# Side-chain changes in a minibinder against a Pseudomonas phage tail assembly protein

The binder covered a largely helical surface of a Pseudomonas phage tail assembly protein. This surface ran from an acidic patch containing an arginine, across a helix bearing small, polar and aromatic side chains, to loops near both ends of the target chain.

Target sequence: MSKPAPKFLTLTAENVTVRLSKTTTLNGVDQATITLRAPTVKDIRSAGQTSDGDDAQREMNLFASLADVGVKDLEGLTYKDYNRVATGYNFLVQDDEL

Starting binder, 83 residues: HRMIRRLRRVRRRLARAVARLEAAGTEGSAAAAFALSQGQFALSRANLSLNLYDEYGVDDRAFIADILRRGRRRIRAMERELA

The two are predicted to dock like this:
């Protein structure tokens, strides 16, 4: 099964680097990319525990943890670029051997 | 793909419930506003998942199952506020 990744992703077994369409401020520094590490089960559980049933908050908490940025940094992304991040996450967690 | 057909059905139901609750308005009801907000997010995730399938063939079973489960829950919540 062949699943070519989008051009804005650089995927490894351990992380995904997402090329943003617009430079943004992450941790006080202007960046054109954001890198998410592969989540553990603990990461996923922690994001759920800190979101009080808000699914959008749960997702942002998870992505912020995986990228080591603040949730407010993610709120500053254009929706287009946030969806690039979400896309990268989906490729990162997919088991190609299934 | 059976899971994709289920996902398309849930997306349609989400879209309908969101549109109805937007038209009814949520002024003065925190529960309705929350239900709408969560429904809109669930719809955005269903759209994303279907786009990933359509464009890249991505069909992670666990991810889709989670969207279906949360999507159905959010549909019910919005429908309760519409009643």

All structures were modeled, and the effects on binding are computed estimates that have not been tested experimentally. Each mutant was compared with its parent sequence, the best design at that point.

## Q38→N

Binder Q38, in helix 2, lay against target D54 and hydrogen-bonded to it and to the D55 backbone. When introduced into this binder, Q38→N was predicted to impair binding and was not kept. No reliable bound arrangement emerged. Asparagine retains the amide but is one methylene shorter, and probably could not reach the same partners.

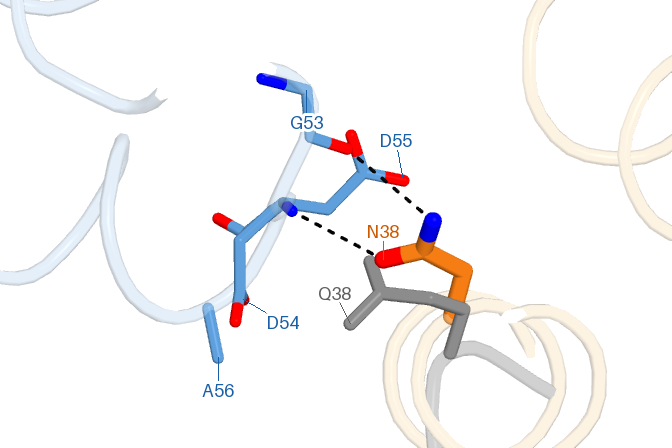
Q38→N near target D54 and D55, with the old side chain gray, the new one orange and target residues blue. The close-ups each come from a single predicted structure, whose polar contacts are dashed; only those that persist from model to model count as bonds in the text.

## D59→E + F63→Y

Binder loop residue D59 formed a salt bridge with target K3, and F63, in helix 3, rested on target N90. Applied to the parent sequence, the pair favored predicted binding and was carried forward. Binder E59 lost the salt bridge and only grazed target Q94, while Y63 stayed on N90. A hydroxyl may suit this polar neighborhood, but the contacts did not explain the gain.

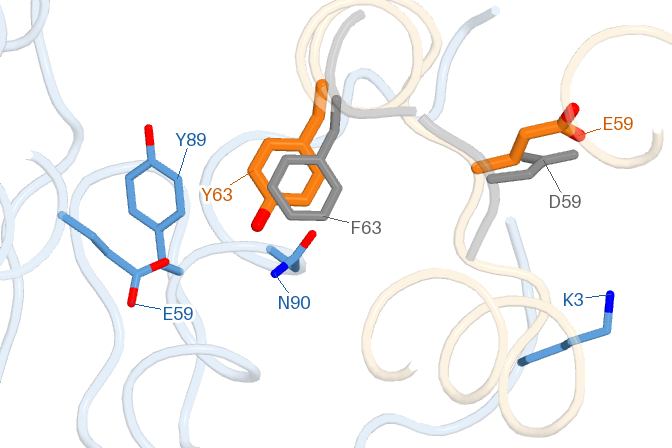
D59→E + F63→Y with target K3, E59, Y89 and N90.

## F41→S + Y63→F

Binder F41, in helix 2, covered target D55, A56 and E59, while Y63 touched target N90. These changes likely made a much looser binder than the parent sequence and were discarded. The complex could not be modeled with confidence. Losing the large ring at position 41 was a plausible cause, though the reversion at 63 may have contributed.

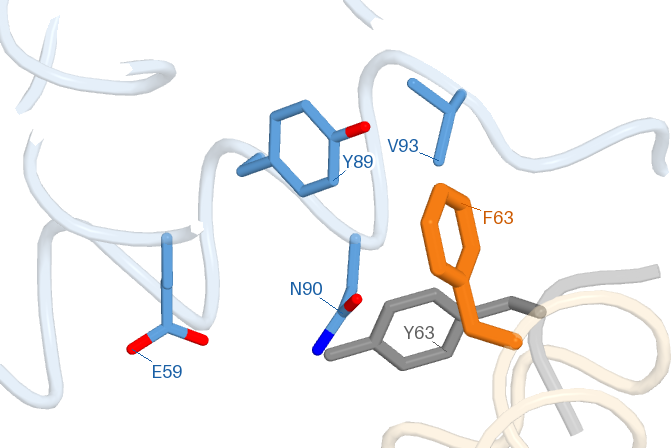
Y63→F with target E59, Y89, N90 and V93.

## Y56→F + R70→K

Binder Y56, ending helix 2, contacted target P6 and F91. Binder R70, in helix 3, paired with target D55 while lying against the like-charged R58. Introduced together, the changes were predicted to impair binding and were dropped. The binder's placement became uncertain, and this mutant could not separate the two conservative substitutions.

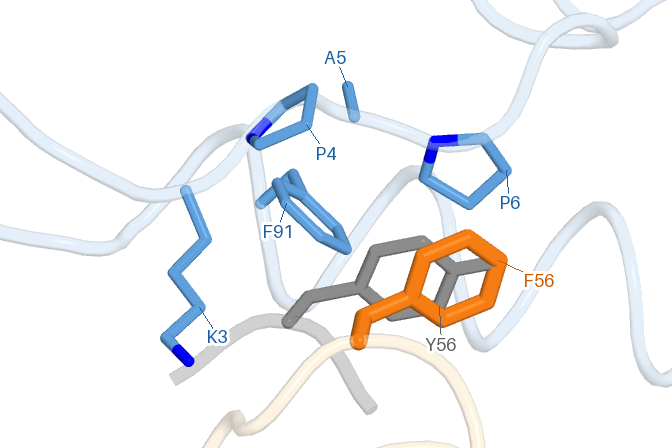
Y56→F with target K3, P4, A5, P6 and F91.

## Y56→F

This change only removed the hydroxyl from the binder ring touching target P6 and F91. Applied to the parent sequence, it disfavored predicted binding, so tyrosine stayed. F56 kept both contacts and added packing and a backbone hydrogen bond with target K3. The hydroxyl seemed useful for a reason the contacts did not reveal.

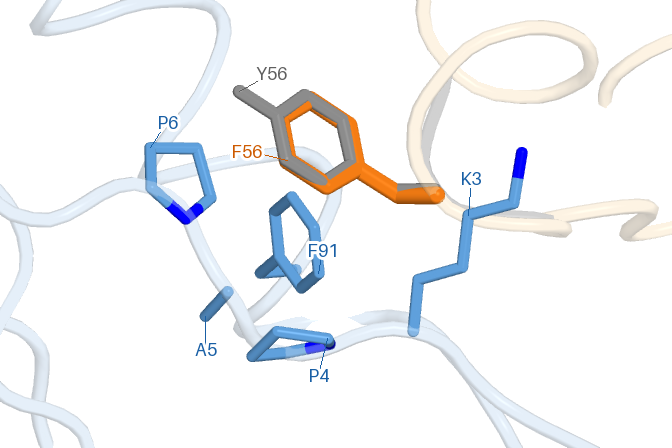
Y56→F beside target K3, P6 and F91.

## R45→H + R74→W

Binder R45, in helix 2, formed a salt bridge with target E59. Binder R74, in helix 3, formed another with target D55 and hydrogen-bonded to the G53 backbone. The double mutant was likely a far looser binder and was set aside. It had no well-defined placement, perhaps because both changes withdrew positive charge from the acidic patch.

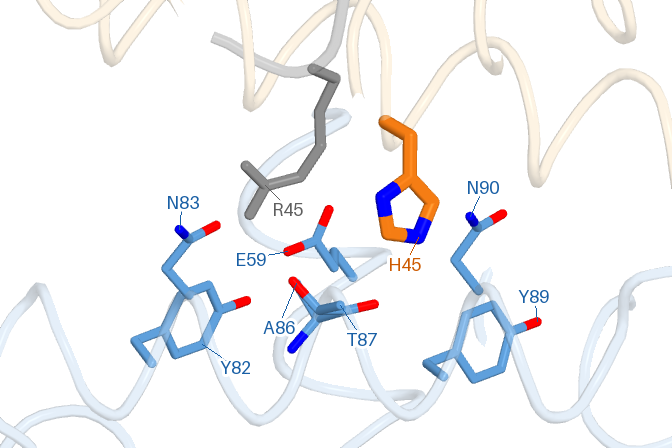
R45→H with target E59, Y82, N83 and A86.

## V58→A + D60→N

In the binder loop, V58 touched target F91 and Q94, and D60 also met Q94. When introduced, the changes were predicted to impair binding severely and were not retained. No dependable complex was obtained. Reduced nonpolar contact, the lost charge or an altered loop shape could each have been responsible.

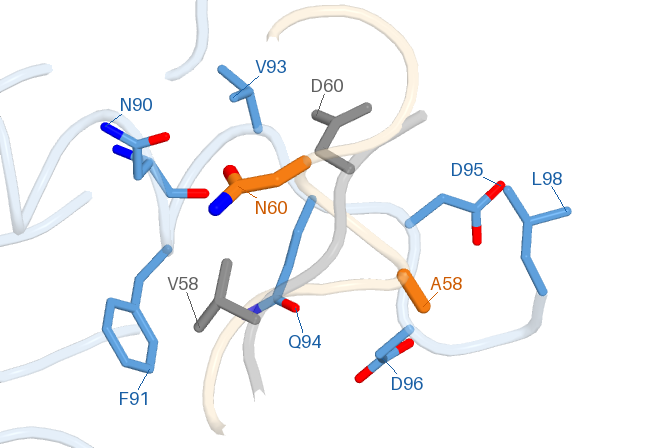
V58→A + D60N laid onto the parent's pose, near target N90, F91, V93 and Q94.

## V10→I

Binder V10, in helix 1, made no consistent target contact. Applied to the parent sequence, V10→I was about binding-neutral in the predictions, and valine remained. Isoleucine likewise stayed clear of the target, which presumably made its extra carbon unimportant.

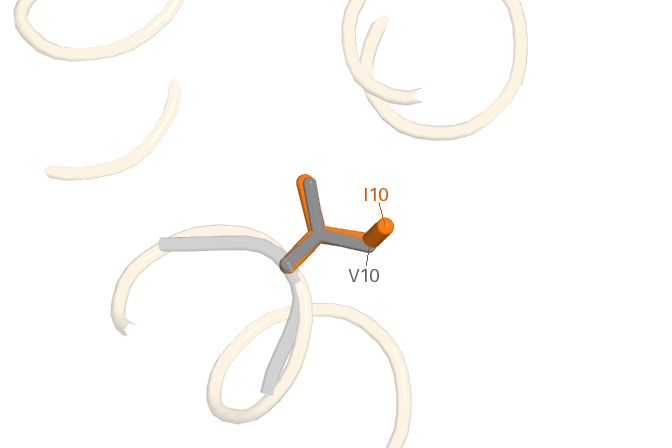
V10→I, with no target residue close enough to be drawn.

## R70→E

This change reversed the charge of binder R70, which lay by target D55 and R58. It likely made a looser binder and was rejected. E70 merely brushed target D54, D55 and A56. Elsewhere, binder Q38 lost its hold on D54 and D55, F41 gained contact with target Y79 and Y82, and binder E55 paired with target K3. Repulsion from the acidic patch may have shifted the binder.

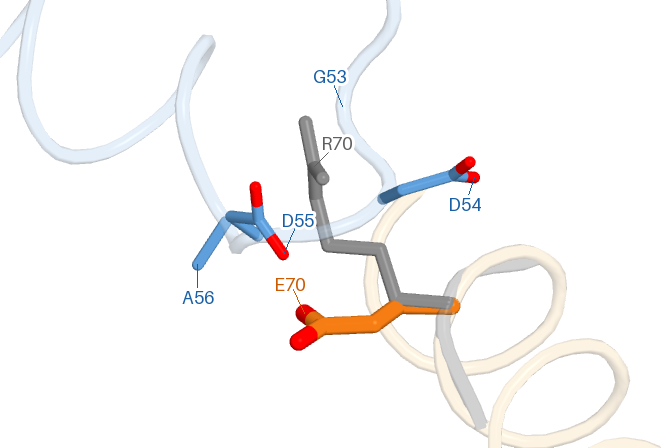
R70→E near target D54, D55 and A56, with the old binder laid onto the new pose.

## A42→Q

Binder A42, in helix 2, had no stable contact with the target. When introduced, A42→Q was predicted to improve binding and joined the parent sequence. Glutamine lay against target D55 and hydrogen-bonded to it, suggesting that the longer polar side chain bridged a gap. Binder Y63 also gained a hydrogen bond to target E59, although binder R45 came near the like-charged target R58.

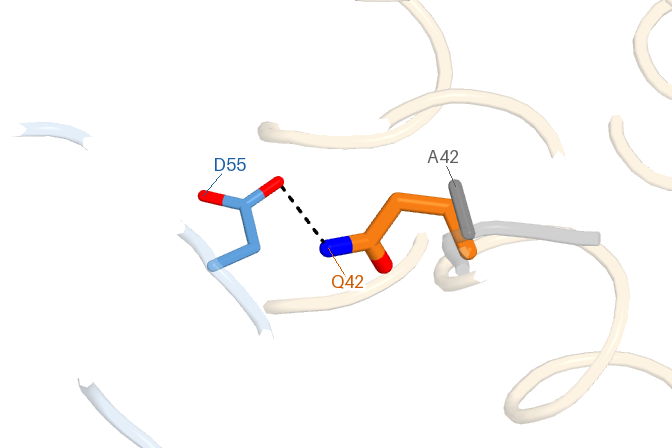
A42→Q with target D55.

## Q38→T

Binder Q38 now touched target D54 and hydrogen-bonded to the D55 backbone. Applied to the parent sequence, Q38→T strongly disfavored predicted binding and was dropped. The bound geometry was unresolved. Like asparagine, threonine is polar but short, again suggesting that reach mattered.

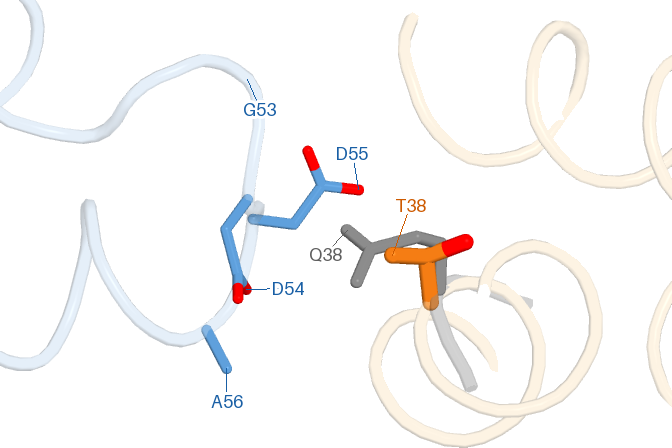
Q38→T with target G53, D54, D55 and A56.

## Y56→V

The ring of binder Y56 nestled against target K3, P6 and F91. Y56→V likely made a much looser binder and was not kept. Modeling gave no convincing complex. A small branched side chain probably could not span the proline and phenylalanine surfaces as a ring did.

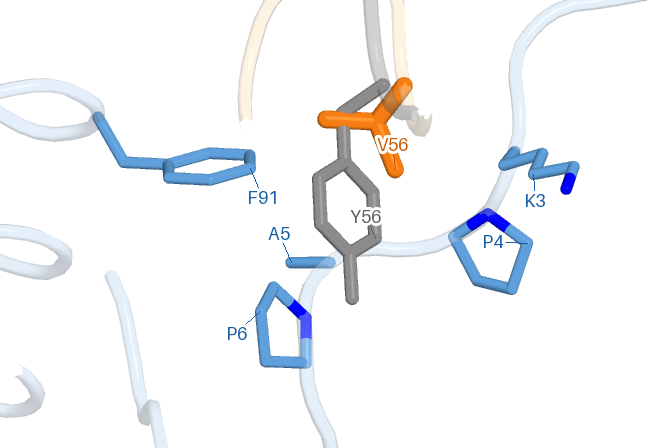
Y56→V laid onto the parent's pose, near target K3, P6 and F91.

## Y63→A

Binder Y63 hydrogen-bonded to target E59 and leaned on Y89 and N90. When introduced, Y63→A was predicted to impair binding greatly, so tyrosine was retained. Alanine scarcely reached N90. A new contact between binder R61 and target L98, and separation of binder R45 from target R58, apparently could not offset the missing ring and hydroxyl.

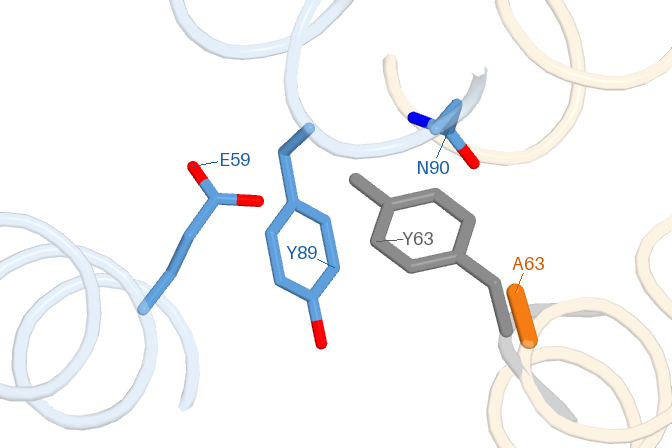
Y63→A with target E59, Y89 and N90.

## Q38→K + L48→Y

Binder Q38 engaged target D54 and the D55 backbone, while L48, further along helix 2, sat on target A86. Applied together, the changes strongly disfavored predicted binding and were discarded. The binder could not be placed reliably. Lysine may have failed to replace the amide, or tyrosine may have crowded the target helix.

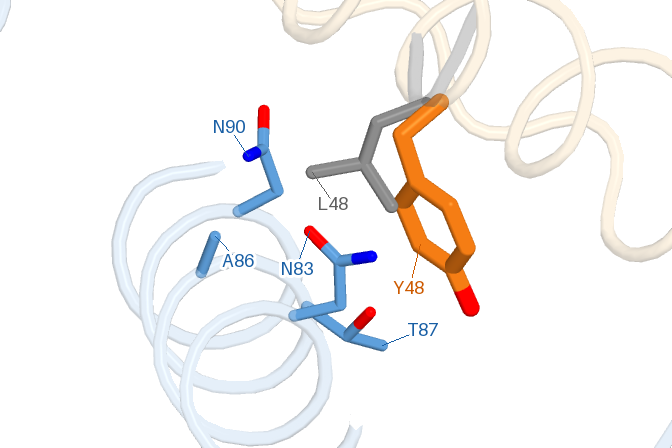
L48→Y laid onto the parent's pose, near target N83, A86, T87 and N90.

## F41→L

Binder F41 lay across target D55, A56 and E59. F41→L likely made a far looser binder and was rejected. No trustworthy arrangement was found. Because leucine is also nonpolar, the result suggested a need for the ring's size and flat face.

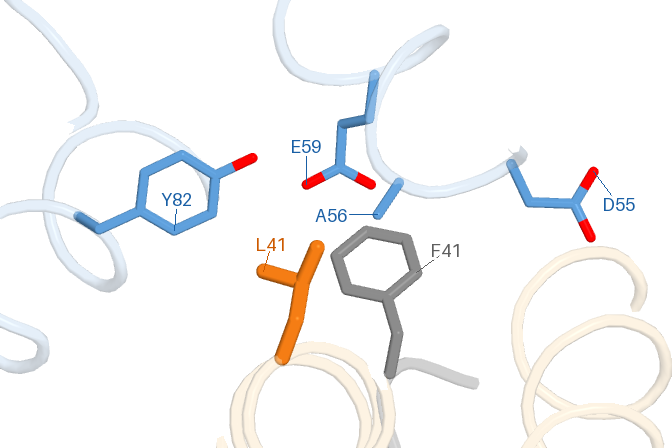
F41→L with target D55, A56, E59 and Y82.

## E59→F

Binder E59 made only glancing contact with target Q94. When introduced, E59→F was predicted to improve binding and was carried forward. F59 formed a backbone-to-backbone hydrogen bond with target D95, and binder D60 contacted target Q94 and bonded to its backbone. Binder R45 settled against target E59, away from R58, while binder Y63 lost its hydrogen bond. Since the new bonds involved backbone atoms, the benefit may have come from repositioning the loop.

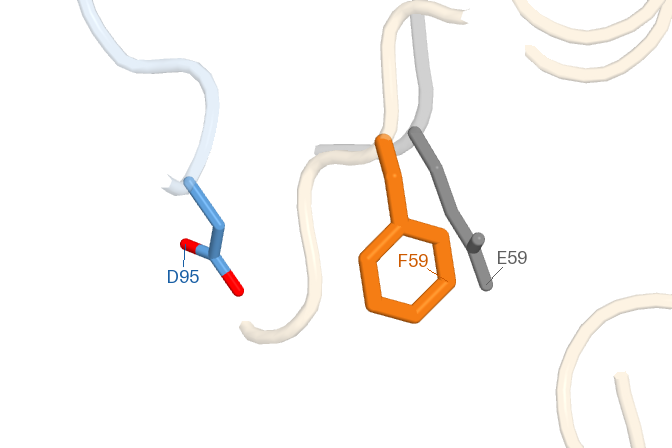
Binder E59→F with target D95.

## F41→R + V58→I

Binder F41 covered target D55, A56 and E59, and binder V58 touched target N90, F91 and Q94. Applied to the parent sequence, the pair heavily disfavored predicted binding and was dropped. No clear binding mode remained. Loss of the ring fitted the earlier results at position 41, despite arginine's complementary charge, but isoleucine's effect was not isolated.

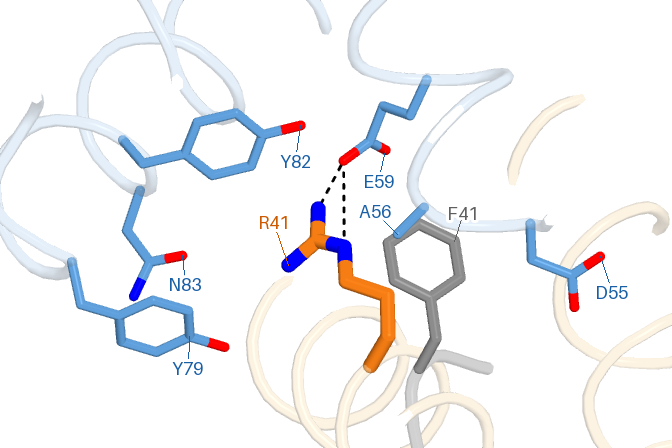
F41→R with target D55, A56, E59, Y79 and Y82.

## G57→L

Binder G57, opening the loop, lightly touched target S2. G57→L likely made a much looser binder and was not retained. The modeled complex was uncertain. Glycine permits backbone angles unfavorable for leucine, which the turn out of helix 2 may have required.

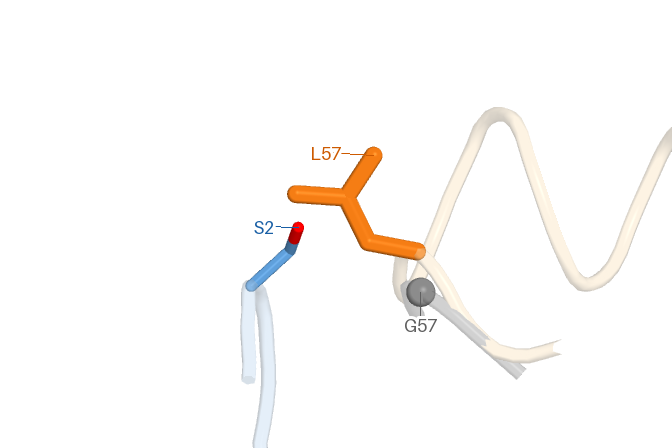
G57→L laid onto the parent's pose, near target S2.

## R70→S

Binder R70 still paired with target D55 while pressing against target R58. When introduced, R70→S was predicted to improve binding and was kept. Serine hardly contacted either residue. Binder E55 gained a backbone hydrogen bond with target K3, and binder Y63 regained its bond to target E59. Meanwhile, binder D60 released target Q94, and binder R45 lost packing on target E59 and approached R58. A small neutral residue may have relieved repulsion from R58 without repelling the acidic patch as glutamate could.

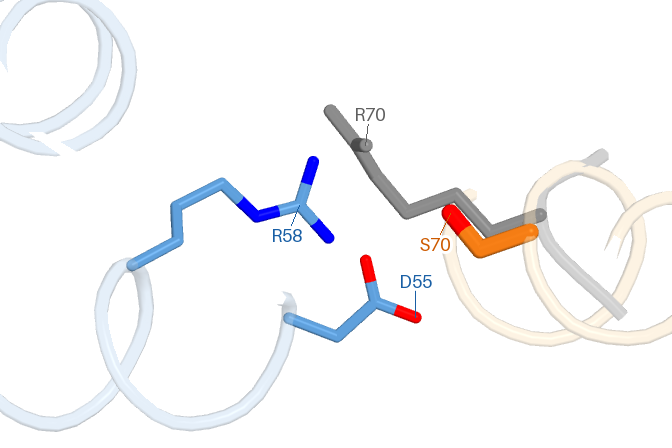
R70→S with target D55 and R58.

## A42→Q + D59→F + F63→Y + R70→S

The best design combined these changes and was predicted to bind far better than the starting binder, with a confidently modeled interface.

Final sequence: HRMIRRLRRVRRRLARAVARLEAAGTEGSAAAAFALSQGQFQLSRANLSLNLYDEYGVFDRAYIADILRSGRRRIRAMERELA

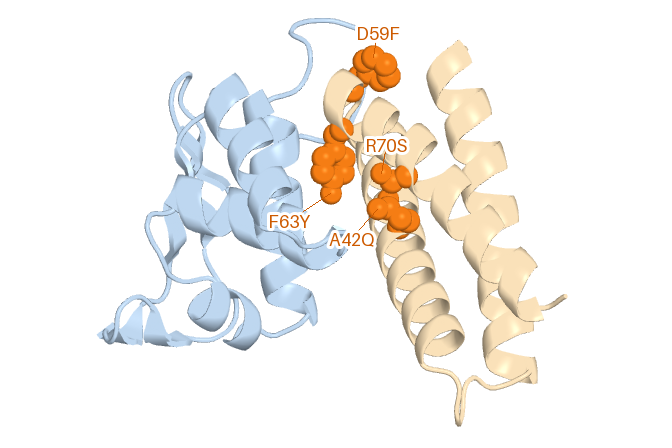
The final complex, with the target pale blue, the binder pale orange and side chains differing from the start as orange spheres.

## What the target wanted from a binder

At the target's acidic patch, the predictions favored long neutral amides at binder positions 38 and 42 and phenylalanine at 41. Salt bridges surrounded these in the final model, joining binder R45 to target E59, binder R73 and R74 to target D55, and binder D66 to target R58. Position 70, near both charges, did best with a small neutral serine.

Across the remaining surface, the favored design placed leucines 48 and 52 on target A86, T87 and N90, tyrosine 56 against target P6 and F91, and tyrosine 63 among target E59, Y89 and N90. Its loop kept G57, V58 and D60, with phenylalanine preferred over glutamate at 59, beside target D95. The predictions argued against shortening binder Q38, removing the rings at 41, 56 or 63, dropping the Y56 hydroxyl, adding bulk at 57, placing an acid at 70, or replacing R45 and R74 together.